# A nanobody at the strand surface of a LexA family protein

The surface covered by this nanobody is a patch of β-strands and adjoining loops on a LexA family protein from Erysipelotrichales. The strands offer mostly hydrophobic side chains, while the loops are largely acidic or polar.

Target sequence: MPTSYKEYFANYAKGDSMIGAGINDGDLLVFEKTNVLDNGSIGAFCVDNEEAVCKRIRKSEQGLIMLLPANEKYDPIIVDVENTCFRIVGKLALVISKR

Starting nanobody: QVQLQESGGGLVMTGGSLRLSCAVSGRSFSDYAIAWFRQAPGKEREFVSGMTGRVGVSYSADSVKDRFTISRDKTKNTVYLQMNSLKPEDTAVYYCAAARVLYAGNGGYDRKYKYWGQGTQVTVSS

Co-folded model of the target and the binder:
């Protein structure tokens, strides 16, 4: 039986909002293309048709989506369910640091 | 296109209360996150409190979360900020703003809001 194949894309981390998750400015981030993420996963998201951002997703029982930084300096982005200006575009698979 | 108009500002004594209103026109407020920002003279604009459009979940800055409550009236297409136990440091021009998602906080999030009201002055005297 053939196994399913996954598609990937890569982008560089910008800024320091995810340093608590081991992601530093300039790291190469590899994402599995998907529009579905488990609660608590790190992913890539498009908000308001802007360039994708890397955050941790939290889904609440009230149907809210929070995009959480991994850095106390920064505050959440909070999205209603069914918001058409929000898309999940990937699941973080690998971080490649330049250290 | 959405238009925002604040009202309800004024002069109040320390410990007093005010209720600000943000009337939303042109579109339903349910299509937008509505947030209150404030700016005191010589300071940067700061996030106060905001509410998501469809579900109506609120998020408030730590400095005000015990004293300020955001609410809404769907029939009047209006968002309110109830400000209790006011202190002199709450003196500022208060603005309501709209964006497609709630950017809850400082650090440049005010630049994510596309629509702004003209502001209403709140002055808290000793």
């Amino acid at each position: 039986m053939p196994t399913s194949y996954k598609e990937y894309f890569a982008n560089y981390a910008k800024g320091d909002s995810m340093i608590g998750a081991g992601i530093n400015d300039g790291d190469l981030l590899v994402f599995e293309k998907t529009n579905v993420l488990d609660n608590g996963s790190i992913g890539a998201f498009c908000v308001d048709n802007e360039e994708a951002v890397c955050k941790r997703i939290r889904k609440s029982e009230q149907g809210l989506i929070m995009l959480l930084p991994a850095n106390e300096k920064y505050d959440p982005i909070i999205v209603d369910v069914e918001n058409t200006c929000f898309r999940i575009v990937g699941k973080l698979a690998l971080v490649i640091s330049k250290r | 296109q959405v238009q925002l108009q604040e009202s309800g500002g004024g002069l109040v004594m320390t410990g007093g209360s005010l209720r600000l209103s943000c009337a939303v026109s042109g579109r339903s407020f349910s299509d937008y996150a509505i947030a209150w920002f404030r700016q005191a003279p010589g300071k940067e604009r700061e996030f106060v409190s905001g509410m998501t459009g469809r579900v109506g979940v609120s998020y408030s800055a730590d400095s005000v979360k015990d004293r300020f409550t955001i609410s809404r009236d769907k029939t009047k297409n209006t968002v309110y900020l109830q400000m209790n136990s006011l202190k002199p440091e709450d003196t500022a021009v208060y603005y309501c703003a709209a964006a497609r998602v709630l950017y809850a906080g400082n650090g440049g999030y005010d630049r994510k809001y596309k629509y702004w009201g003209q502001g209403t002055q709140v002055t808290v005297s000793s």

Numbering is sequential along each chain, with no antibody scheme applied. All structures and binding outcomes here are computed rather than measured.

Initially, the binder's CDR3 loop pairs with the backbone of target Pro76 and Ile78, while CDR2 touches target Leu64, Pro76, Ile78 and Asp80. Each candidate is made from, and compared with, the best design so far, called the template.

## 1. Positions 30, 31 and 101

With aspartate in place of binder Ser30, serine in place of Asp31 and alanine in place of Val101, the prediction is, in a word, better. In CDR1, Asp30 gains a backbone hydrogen bond to target Asn83, which Ser31 grazes. Ala101 keeps target Val79 but releases Val47. CDR2 trades hydrogen bonds to target Asp80 for a salt bridge from Arg54, and reaches target Gln62. The changes share the credit and all enter the template.

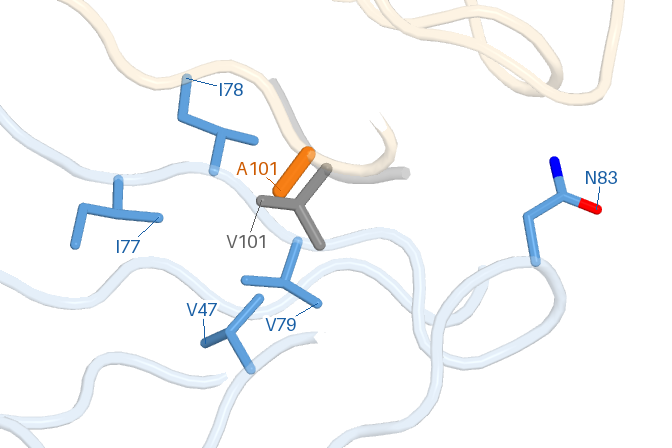
Alanine in place of Val101, with the old side chain gray, the new one orange and target residues, including Val47 and Val79, blue. Each close-up shows one of several predicted models, with close polar atoms joined by dashes; the text counts only contacts that most of the models share.

## 2. Position 102

Phenylalanine in place of Leu102 in CDR3 is predicted to favor binding. Both residues pair with the backbone of target Ile78 and rest against its side chain. The broader ring may cover this hydrophobic residue better, and it is carried forward.

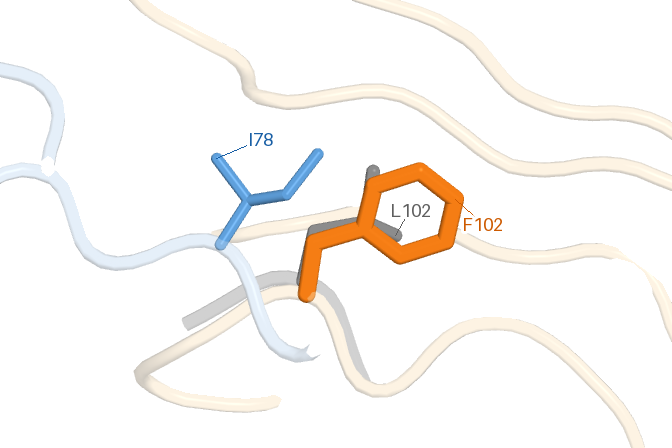
Phenylalanine in place of Leu102, beside target Ile78.

## 3. Positions 103 and 112

For tryptophan in place of binder Tyr103 and glutamine in place of Lys112, the predicted outcome is a loss of affinity. Trp103 keeps target Ile77 and adds Val47, but neutral Gln112 cannot maintain the salt bridge to target Glu50. Losing that charge pair may outweigh the added packing.

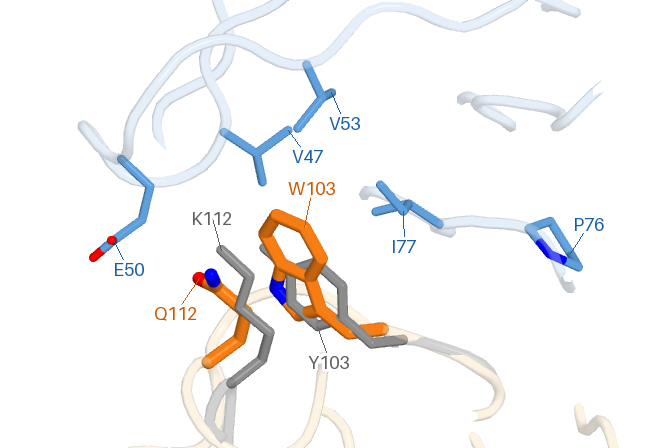
Tryptophan in place of Tyr103 and glutamine in place of Lys112, with target Val47, Glu50 and Ile77.

## 4. Position 100

Tyrosine in place of binder Arg100 is, in short, predicted to be worse. Arginine lies against target Asp48 and hydrogen-bonds to the Asn83 backbone. Tyrosine does neither, retaining only the backbone bond to target Thr84. Packing on target Ile78 by Thr52 and on Val79 by Ala101 also disappears, suggesting a wider disturbance.

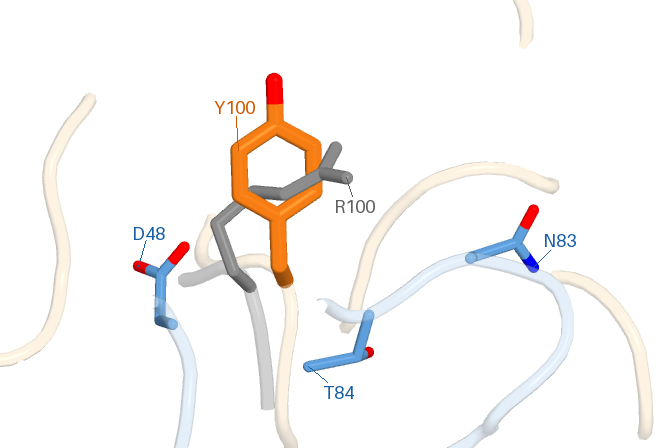
Tyrosine in place of Arg100, with target Asp48, Asn83 and Thr84.

## 5. Positions 100 and 102

Lysine in place of binder Arg100, with tryptophan in place of Phe102, strongly disfavors predicted binding. Trp102 preserves the contacts with target Ile78, but Lys100, though still positive, loses target Asp48 and Asn83. Binder Thr52 and Ala101 again lose their packing. Either change could be responsible.

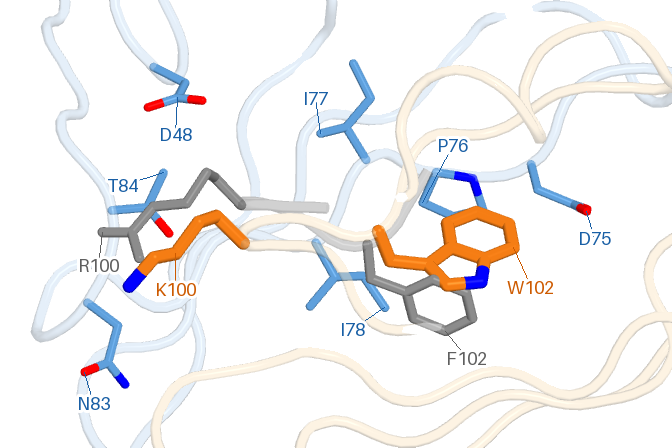
Lysine in place of Arg100 and tryptophan in place of Phe102, with target Asp48, Ile78 and Asn83.

## 6. Positions 30 and 31

Asparagine in place of both Asp30 and Ser31 in CDR1 brings a predicted loss of affinity. Position 30 goes from brushing target Asp80 and Asn83 to forming a backbone hydrogen bond with Asn83, while position 31 stays marginal. Binder Arg100 loses its own bond to that residue, which may contribute.

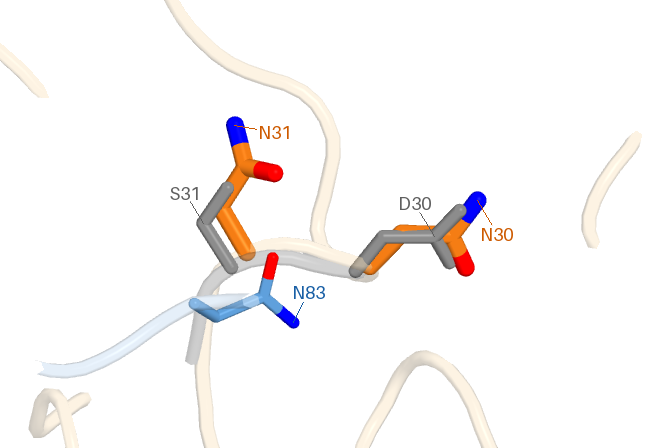
Asparagine in place of Asp30 and Ser31, beside target Asn83.

## 7. Positions 99 and 100

The word for serine in place of both Ala99 and Arg100 in CDR3 is neutral, as modelled. Position 99 makes no lasting contact either way. Ser100 hydrogen-bonds to target Asp48 and nestles against Thr84, keeping the backbone bond there. A small residue that engages Asp48 can apparently substitute for arginine. The template is unchanged.

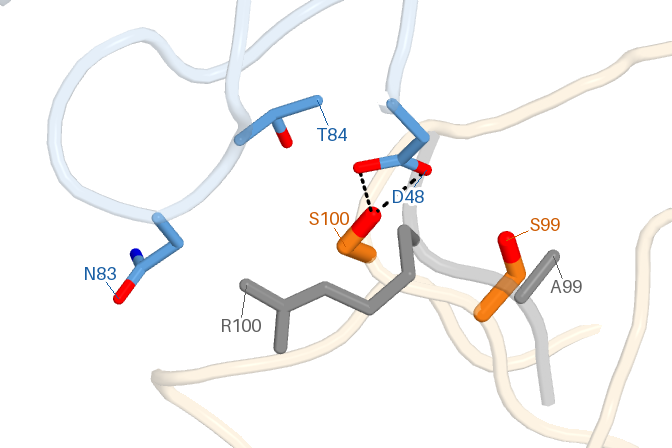
Serine in place of Ala99 and Arg100, with target Asp48, Asn83 and Thr84.

## 8. Position 31

Aspartate in place of binder Ser31, restoring the starting residue, is expected to disfavor binding. Light contact with target Asn83 and Thr84 gives way to a backbone hydrogen bond with Asn83, so the contacts do not explain the decline. Negative charge may be unwelcome near this acidic surface.

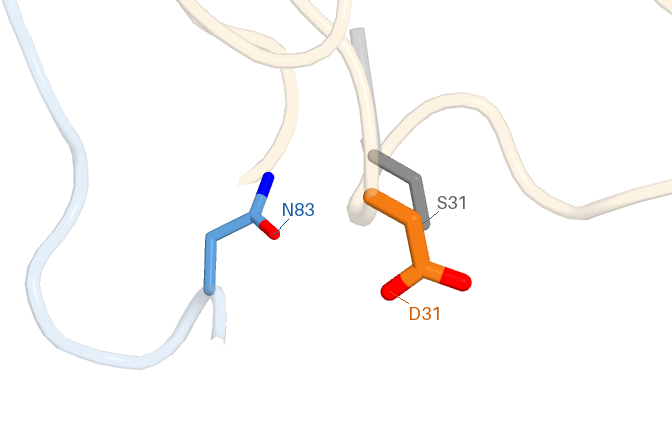
Aspartate in place of Ser31, beside target Asn83.

## 9. Positions 101, 102 and 112

For proline in place of binder Ala101, aspartate in place of Phe102 and glutamate in place of Lys112, the prediction is a large loss of affinity. No reliable binding geometry emerges. The template's residues meet target Val79, Ile78 and Glu50, respectively. Proline could strain the loop, aspartate could bury a charge, and glutamate could repel Glu50.

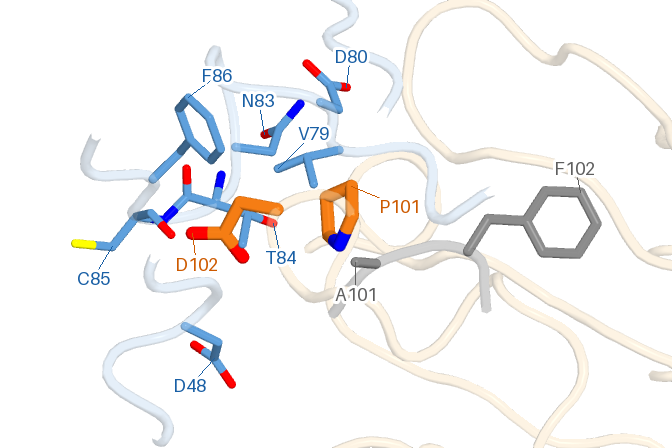
Proline in place of Ala101 and aspartate in place of Phe102, overlaid on the template's pose near target Val79 and Asp80.

## 10. Position 102

Glutamate in place of binder Phe102 is, simply put, far worse in prediction. The nanobody can no longer be placed with confidence. A carboxylate probably makes a poor replacement for a ring against hydrophobic target Ile78, especially with acidic Asp80 nearby.

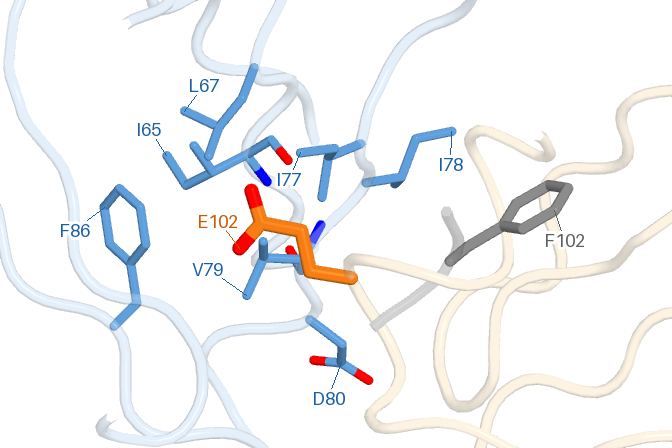
Glutamate in place of Phe102, overlaid on the template's pose near target Ile78 and Asp80.

## 11. Positions 59 and 103

Leucine in place of binder Tyr59, with tryptophan in place of Tyr103, favors modelled binding. Leu59 keeps target Pro76 but leaves Ile78, while the larger Trp103 ring extends from target Ile77 to Val47. Unlike candidate 3, this one retains the Lys112 salt bridge, which may let the extra packing pay off, although leucine could also contribute. Both changes join the template.

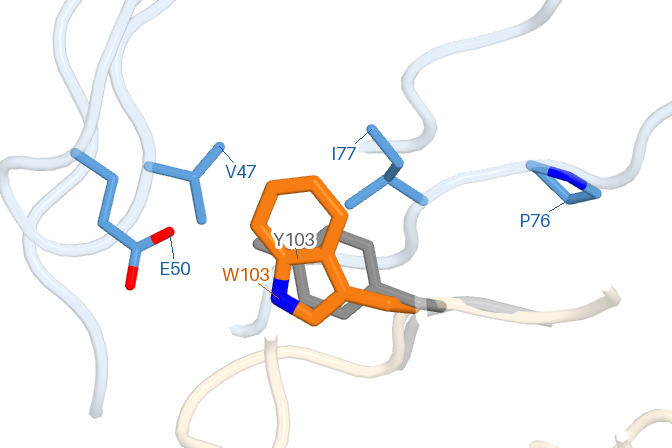
Tryptophan in place of Tyr103, with target Val47, Glu50, Pro76 and Ile77.

## 12. Position 102

Serine in place of binder Phe102 gives a large computed loss of affinity, and the complex has no dependable arrangement. Because serine is uncharged, the problem it shares with glutamate is probably the removal of hydrophobic bulk from target Ile78.

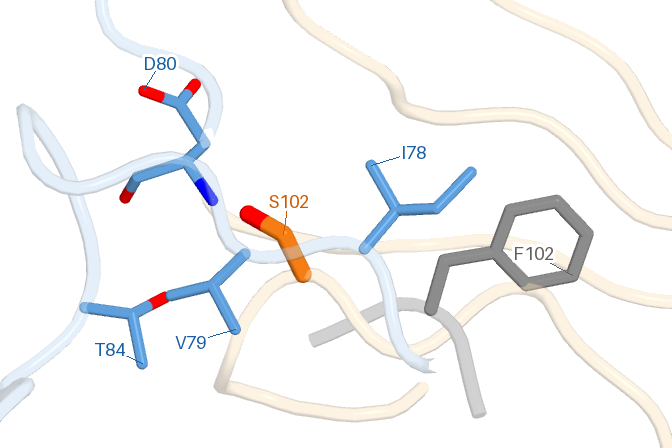
Serine in place of Phe102, overlaid on the template's pose near target Ile78 and Val79.

## 13. Position 52

The predicted effect of leucine in place of binder Thr52 is best summed up as neutral. The longer side chain keeps target Ile78 and reaches Asp80, while binder Val55 loses target Gln62. These effects may cancel, and the template keeps threonine.

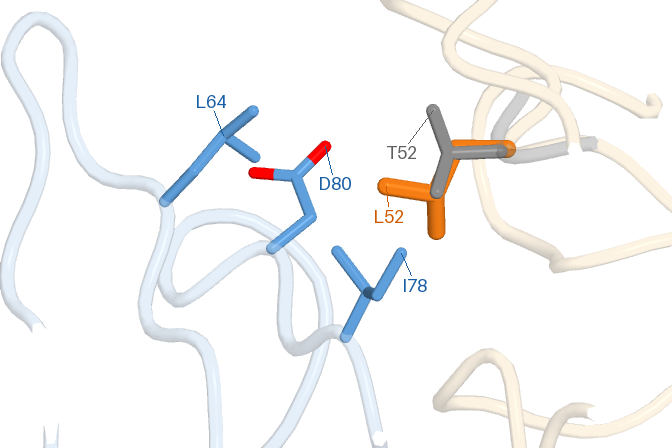
Leucine in place of Thr52, with target Leu64, Ile78 and Asp80.

## 14. Positions 100 and 104

Aspartate in place of binder Arg100, with glutamine in place of Ala104, is predicted to disfavor binding strongly. The nanobody's placement becomes uncertain. Aspartate may repel target Asp48, where arginine rests in the template, and glutamine may crowd the backbone pairing with target Pro76. The two effects cannot be separated.

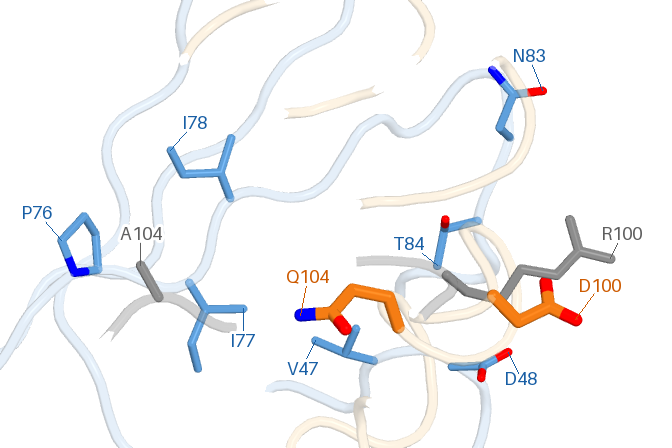
Aspartate in place of Arg100 and glutamine in place of Ala104, overlaid on the template's pose near target Asp48 and Pro76.

## 15. Positions 30, 55 and 112

With leucine in place of binder Asp30, methionine in place of Val55 and asparagine in place of Lys112, the expected outcome is lower affinity. Leu30 gains a backbone bond to target Asn83, and Met55 keeps target Gln62 and Leu64. However, binder Arg54 loses its bond to Gln62, and Asn112 only skims target Glu50. As in candidate 3, the missing salt bridge is a plausible cause.

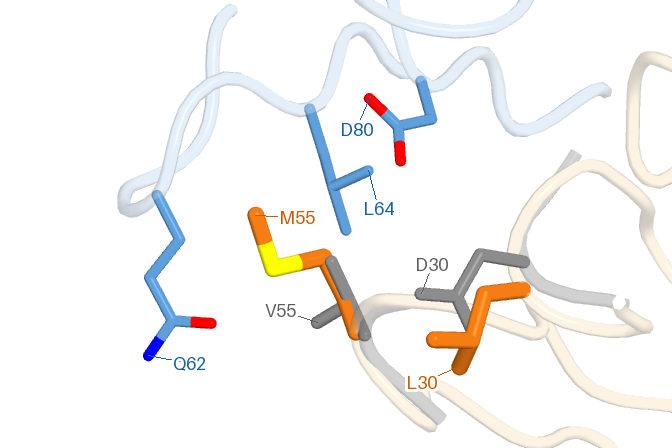
Leucine in place of Asp30 and methionine in place of Val55, with target Gln62, Leu64 and Asp80.

## 16. Position 54

For histidine in place of binder Arg54, the computed verdict is brief: far worse. Arginine forms salt bridges with target Asp80 and Glu82 and hydrogen-bonds to the Gln62 backbone. Histidine merely leans on Asp80, presumably being too short and too weakly charged to sustain that network.

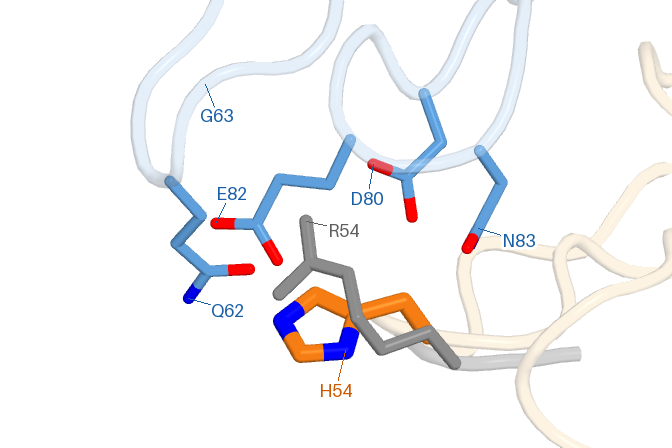
Histidine in place of Arg54, with target Gln62, Asp80 and Glu82.

## 17. Positions 54 and 101

Lysine in place of binder Arg54, with serine in place of Ala101, strongly disfavors modelled binding. Lysine keeps the salt bridge to target Glu82 but loses the Asp80 bridge and the Gln62 bond. Ser101 exchanges packing on target Val79 for a hydrogen bond to Thr84. Charge alone may not replace arginine's branched head, though serine could share the blame.

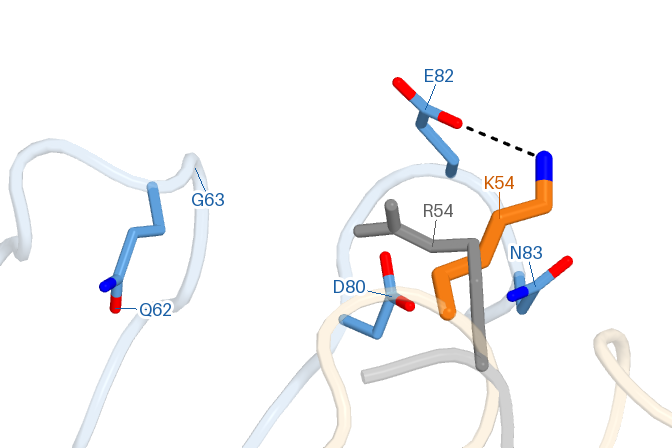
Lysine in place of Arg54, with target Gln62, Asp80 and Glu82.

## 18. Position 105

For tyrosine in place of binder Gly105, the predicted outcome is a large loss of affinity. Glycine scarcely meets target Asp75, whereas tyrosine settles against target Tyr74. Meanwhile, target Pro76 loses both its backbone bond with binder Ala104 and its contact with Leu59. The added bulk probably displaces the loop.

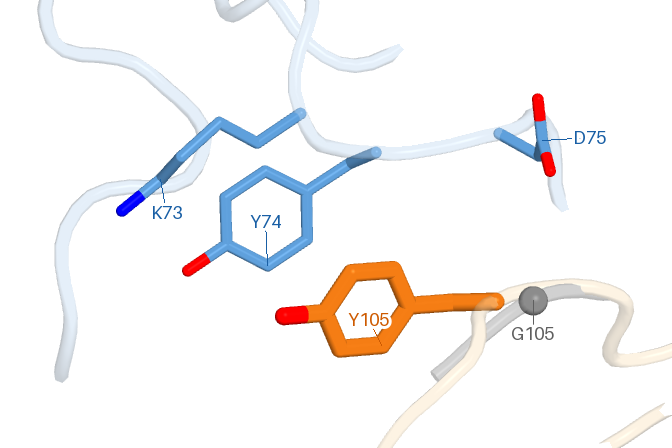
Tyrosine in place of Gly105, with target Lys73, Tyr74 and Asp75.

## The resulting design and the target's preferences

Candidate 11 is the best overall and is predicted to bind far better than the starting nanobody. It carries Asp30, Ser31, Leu59, Ala101, Phe102 and Trp103.

Final sequence: QVQLQESGGGLVMTGGSLRLSCAVSGRSFDSYAIAWFRQAPGKEREFVSGMTGRVGVSLSADSVKDRFTISRDKTKNTVYLQMNSLKPEDTAVYYCAAARAFWAGNGGYDRKYKYWGQGTQVTVSS

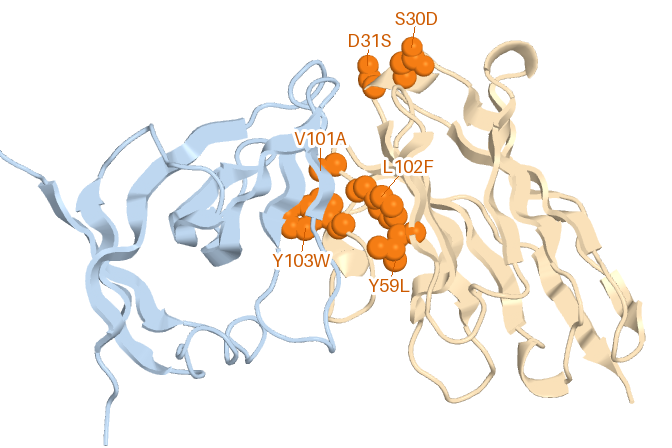
The final complex, with the target pale blue, the binder pale orange and side chains that differ from the start as orange spheres.

The predictions favor a CDR3 that pairs with the backbone of target Pro76 and Ile78 and covers the hydrophobic strands. Binder position 102 needs hydrophobic bulk, best supplied here by phenylalanine. Alanine at 101, tryptophan at 103 and leucine at 59 suit this surface, though each is tested only alongside other changes.

Around this core, the predictions favor binder Arg54 against target Asp80 and Glu82, and probably binder Lys112 against target Glu50. Binder position 100 accepts arginine or serine, both of which engage target Asp48. They argue against acidic or small polar residues at binder position 102, histidine at 54, aspartate at 31, tyrosine at 100, and a bulky ring in place of Gly105.